Mutating a minibinder against an ABC transporter

The target is an ABC transporter, possibly a single domain of it: MGKRNERARMLSGGMKRRLMIARALMHEPKLLILDEPTAGVDIELRRSMWGFLKDLNDKGTTIILTTHYLEEAEMLCRNIGIIQNGELVENTSMKDLLSKLKSETFILDLAAKSALPKLEGYQYRLVDTSTLEVEVLREQGINSVFSQLSAQGIQVLSMRNKANRLEELFVSLVQDKQGDKA

The starting binder has 65 residues: EEELEAQVPYINLAPIKERARRGIIILLMKDYEELSPEERRLVEFGIRRLVERYRRAVEELEAEQ

The predicted pose of the binder on its target:
């Protein structure tokens, strides 16, 4: 008895959101801003909304939306910004942002100065004559960096992570919204 | 500026005050580099207004101290 009312109420909520958007579109705007259009909606309705928004965008309506879900960003957008405490703190392509979130930068202290290593497959630079900064995608791993340095006769004395503030922002966003069943 | 405001409807489905201090992701569903000059102007205006709404919400929260 009550279980079907809950599911009907969820579908009605999704339908209400689409009706609000459809009313705004009747004036044929060139740009539409949706502030968290999928907040409080289960995953099935969220994905249905993604399809709807993608169709609108394909038909020529430019859409800006906000979200706390990184998956929505990966599915829907080409460019991304971040607002933190009322300030725009990041504005970049989705590809560049995902690269920053899926990478770590390591600082390697080298035993000898004046060696400029060759590292295939990595973005890297010498900070000074004995300090190497290497950006490593999480999927790449670090083993090849050490293998290549060893092959060049370069000894690494120590390694540490460089802090990644952007990753911290996305972790806080994702964790808070995963519990949105309350 | 009023003409721009009329061309950029804004739909808010959740209260900003609860979200104002946390980070939020703004998504543009087109490549920024592929925008026409007119589209770019509208997008930049829309982003500016959106950020302003969040800034005002933060200021209201701080004023409650």

All structures and binding outcomes here are computed, reflecting predicted interface quality without any experimental support.

The site consists largely of target β-strands, with which two binder strands pair. The first, V8 to N12, runs along target I33 to D35. The second, I24 to L28, lies between target L65 to T67 and R78 to I83. The binder's second helix also covers these strands, and its loops reach the surrounding charges. Each round mutates the best design so far, called the parent.

Round 1 makes A20Q, which is predicted to be tolerated. The loop alanine only grazes the target, whereas glutamine hydrogen-bonds to target E36. Binder R19 loses its salt bridge to that same glutamate, so one polar contact may simply replace another. The parent stays.

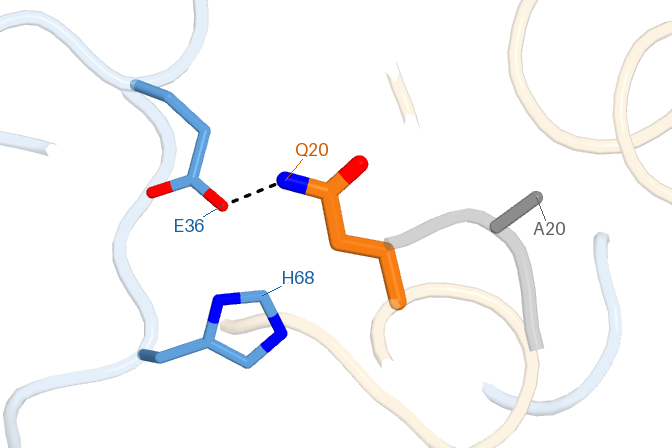
A20Q near target E36 and H68, with the old binder laid onto the new pose, the old side chain gray, the new one orange and target residues blue. The close-ups each come from a single predicted structure, whose polar contacts are dashed; only those that persist from model to model count as bonds in the text.

Round 2 combines Y10I and L50K, and the predicted effect is negative. Binder Y10 and L50 both rest on target I33. Isoleucine keeps that contact but gives up tyrosine's packing and hydrogen bond with target D35, while lysine leaves target I33 and T66 to pair with D35. Either losing the ring or charging a nonpolar patch could be responsible. Both are dropped.

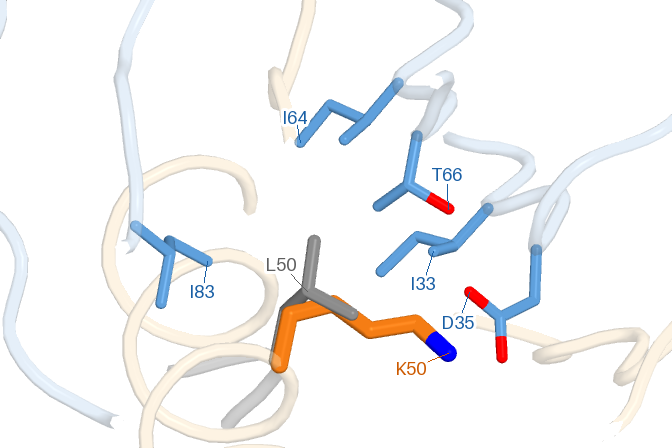
L50K with target I33, D35 and T66.

In round 3, R22E and L42V leave predicted binding about level, and neither is kept. Glutamate forfeits the loop's salt bridge to target D176, while valine, on the helix, holds target K30 and adds L31. The bridge appears dispensable, although the valine could be compensating.

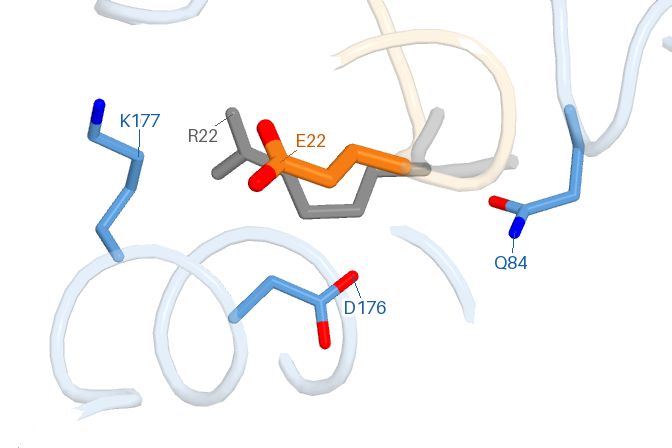
R22E near target Q84, D176 and K177.

Round 4, Y10F with M29G, is predicted to be neutral. Phenylalanine still covers target I33 and D35, without the hydrogen bond. Glycine abandons methionine's pocket around target L53, I63 and L76, retaining just a backbone bond to N57. Neither the hydroxyl nor the filled pocket seems essential, and the parent stands.

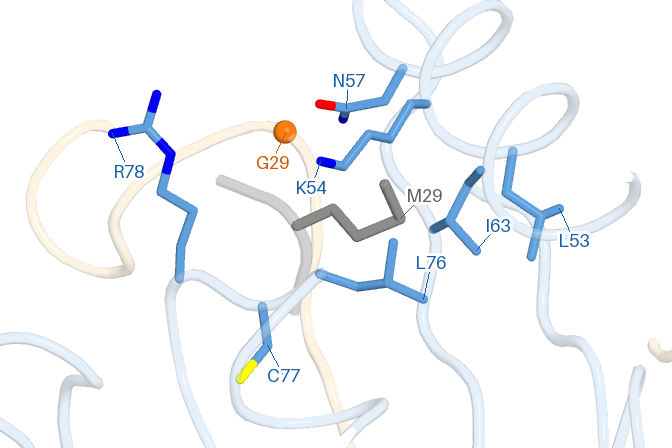
M29G with target L53, N57, I63 and L76.

Round 5 introduces I26W and V51F, which score about the same as the parent and are set aside. Both aromatics keep target I83 and extend to L88, but binder L50 and Y54 each lose a contact. The added bulk may merely redistribute packing beneath the helix.

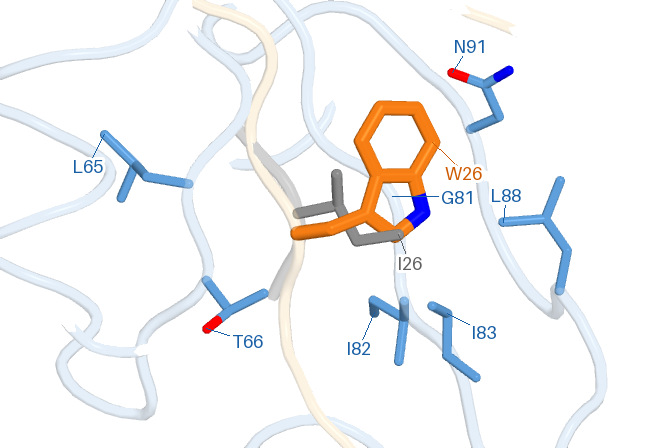
I26W with target G81, I83, L88 and N91.

Round 6 pairs R22L with Y32S and is predicted to be tolerated, without displacing the parent. The bridge to target D176 disappears again. Serine preserves the hydrogen bond to target N79, which comes from the binder's backbone and needs no ring.

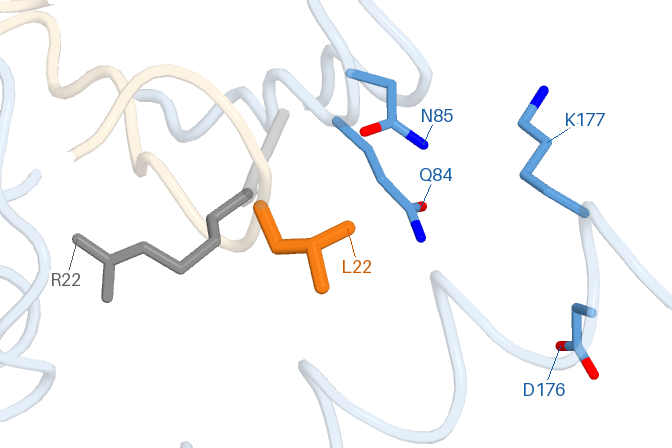
R22L near target Q84, N85 and D176.

For I26Q and M29Y in round 7, the predicted effect is negligible. Glutamine moves from target G81 and I83 to L65, T67, A73 and C77, the partners of binder L27 in the parent, suggesting that the strand slips register. Tyrosine lies against target N57 and T62, largely outside methionine's pocket. The contacts do not explain why this costs so little. The parent remains.

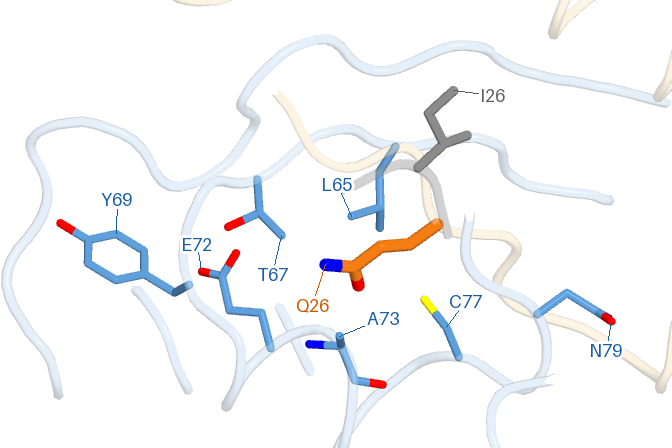
I26Q with target L65, T67, A73 and C77.

Round 8, D31N with R55I, is predicted to diminish binding and is discarded. Asparagine still touches target R78 but cannot form aspartate's salt bridge, while isoleucine meets target G86 as arginine does. The lost charge pair is the more visible explanation, though neither mutation is tested alone.

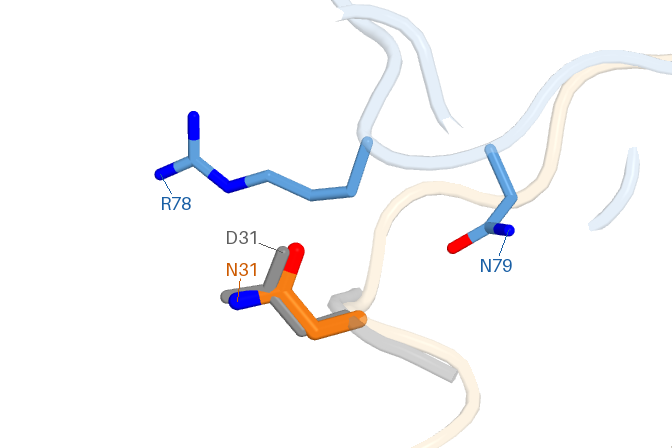
D31N beside target R78 and N79.

In round 9, R22G is predicted to make little difference and is not adopted. The bridge to target D176 goes, along with some packing by binder I24. With glutamate, leucine and now glycine accepted, this loop position seems to ask little of its side chain.

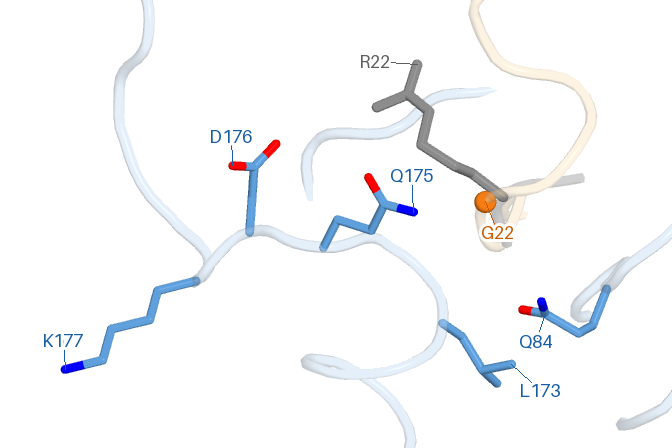
R22G near target Q84, L173 and D176.

Round 10 makes P9A, which is predicted to boost binding. Alanine gives up proline's packing against target A24 and L32 but adds a backbone hydrogen bond to L31, and binder Q7 now pairs with target K30 and L31. Proline has no amide hydrogen to donate, so replacing it probably lets the first strand zip further along its partner. This becomes the parent.

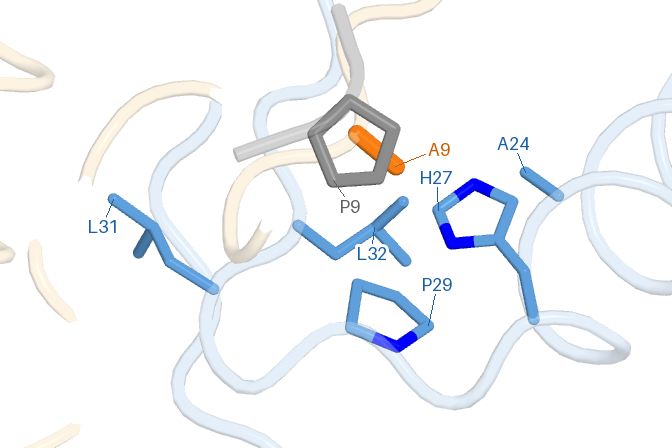
P9A with target A24, P29, L31 and L32.

Round 11 reverses a binder charge with K30D, and predicted binding holds steady. The loop residue exchanges a hydrogen bond to target T62 for one to N57, which binder M29 releases. It looks like an even trade, and lysine stays.

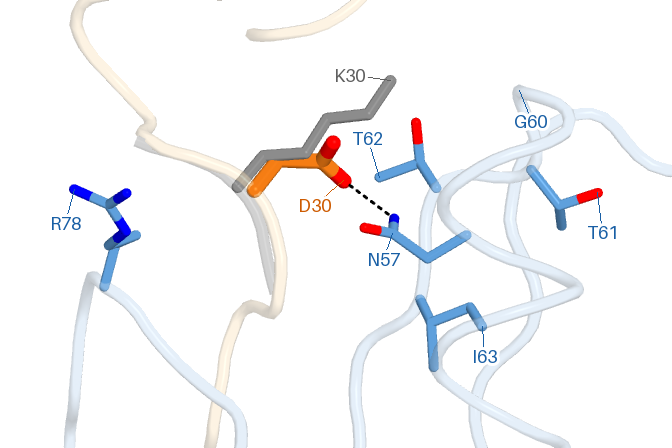
K30D near target N57 and T62.

I24V, in round 12, is predicted to be tolerated but is not retained. Valine loses target E36, T67 and H68 while keeping T66, I83 and the backbone bond to I83. Strand pairing may matter more here than side-chain reach.

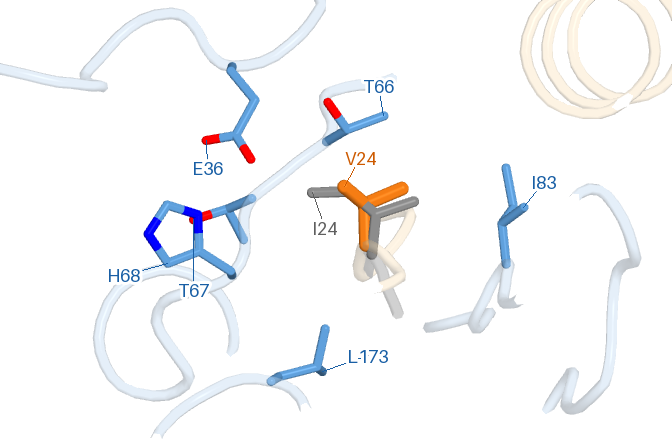
I24V with target E36, T66, H68 and I83.

Round 13 brings L13F and M29Q, a combination superior by the score. Leucine touches target R17 and M20; phenylalanine adds I21, L34, E36, P37 and a backbone bond to D35. Glutamine keeps only target N57 from methionine's pocket. Fuller packing just beyond the first strand is the likelier source of the gain, but the two effects are not separated. Both enter the parent.

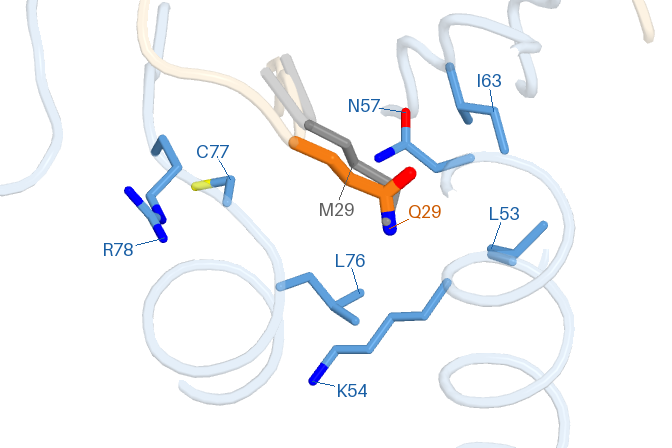
M29Q with target L53, N57, I63 and L76.

Round 14 tries I24F, with no appreciable predicted effect. The backbone bond to target I83 survives, while packing against T66 is lost. As with valine, the pairing persists through a change in size, which may explain the indifference. Isoleucine stays.

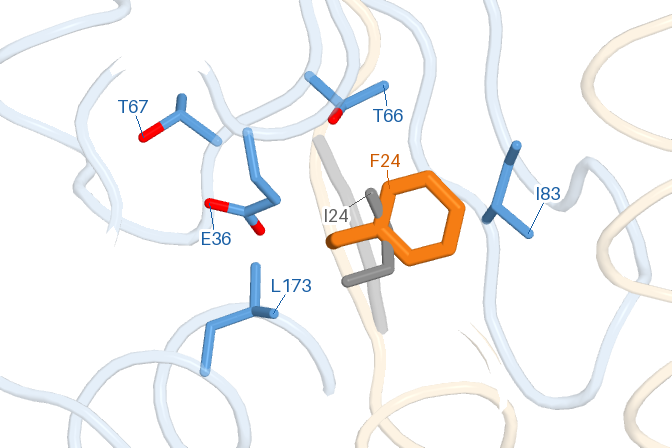
I24F near target T66, T67 and I83.

In round 15, I25H scores level with the parent and is left behind. Histidine keeps the backbone bond to target T67 and swaps L173 for H68, L70 and F170, while binder R22 lets go of target D176. Touching more residues brings no evident advantage.

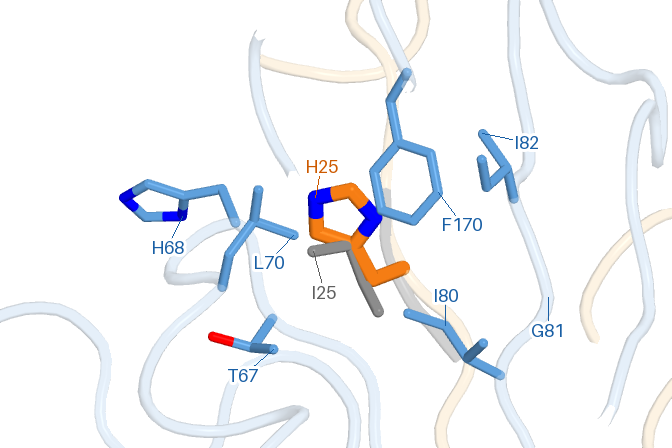
I25H with target T67, H68, L70 and F170.

Round 16, G23W, is predicted to be neutral. Glycine hardly reaches the target from this loop, whereas tryptophan lies against target I82, Q84, L173 and V174. The contacts do not reveal why that earns nothing, and the parent is unchanged.

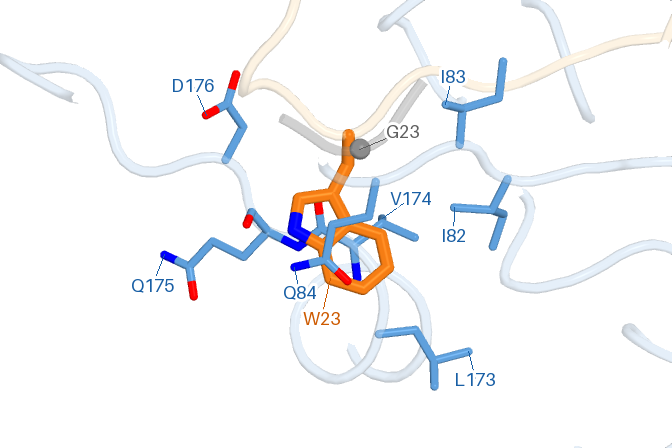
G23W with target I82, Q84, L173 and V174.

Round 17 makes I26K, which is predicted to be tolerated and is not carried forward. Lysine loses isoleucine's packing against target G81 and I83 and its backbone bond to G81, leaving only glancing contacts. Perhaps the rest of the interface holds well enough to absorb a local loss.

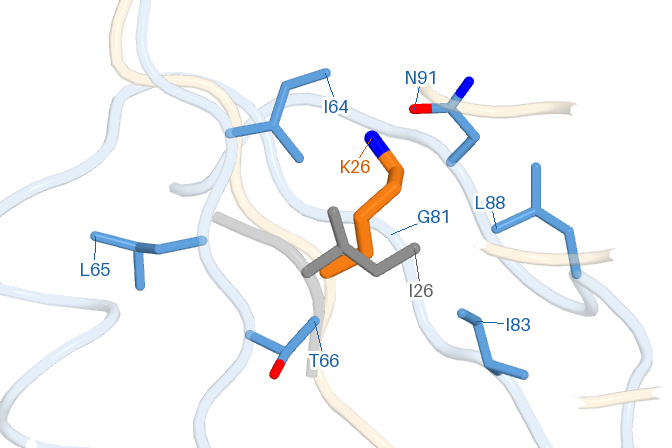
I26K near target I64, L65, G81 and I83.

Round 18 combines G23P and L27G and is predicted to be advantageous. Proline gains a backbone hydrogen bond to target H68. Glycine sheds all of leucine's packing, including target A73, L76 and C77, but stays paired with L65, and binder Q29 gains a backbone bond to target I63. Proline may stiffen the entry to the second strand, or removing leucine may let the strand settle; neither can be credited alone. Both are kept.

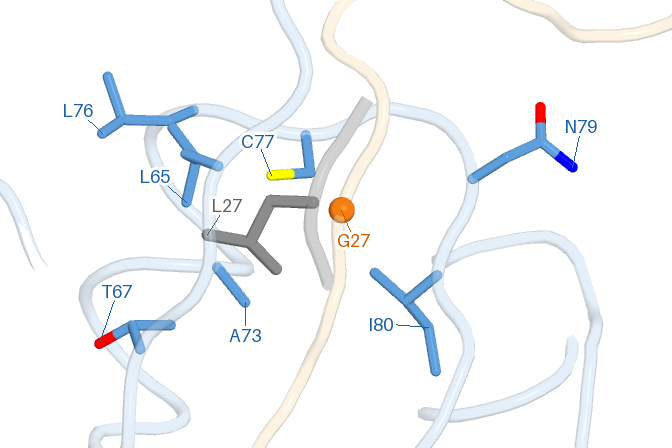
L27G with target L65, A73, L76 and C77.

The best design carries P9A, L13F, G23P, L27G and M29Q. It is far superior to the start by the score, and its interface is predicted with confidence: EEELEAQVAYINFAPIKERARRPIIIGLQKDYEELSPEERRLVEFGIRRLVERYRRAVEELEAEQ

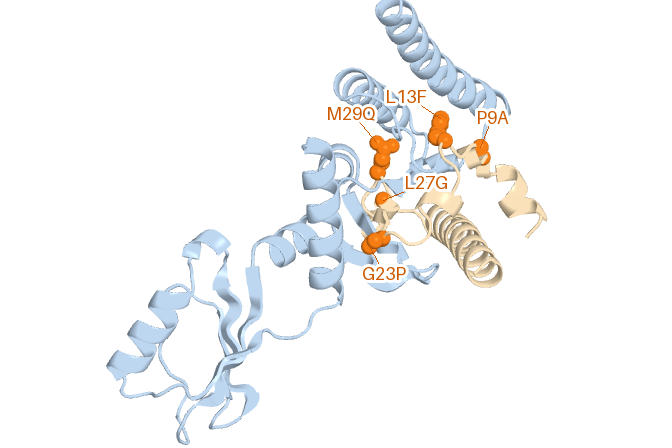
The final complex, with the target pale blue, the binder pale orange and side chains that differ from the start as orange spheres.

The predictions favor a binder that pairs its backbone with the target's strands, through binder positions 7 to 13 and 24 to 29. Along the first stretch they prefer alanine to proline at 9, and the best design has an aromatic at 10, an untested isoleucine at 11, and phenylalanine at 13 against target M20 and I21. The second stretch accepts varied side chains, and extra bulk there buys nothing. Proline at 23 with glycine at 27 is favored as a pair, as is glutamine at 29 alongside F13. Binder positions 22, 30 and 32 appear permissive.

The combinations to avoid are losing the ring at 10 while charging position 50, and neutralizing both D31 and R55. The cautious choice keeps binder L50 against target I33, arginine at 55, and an acid at 31 facing target R78.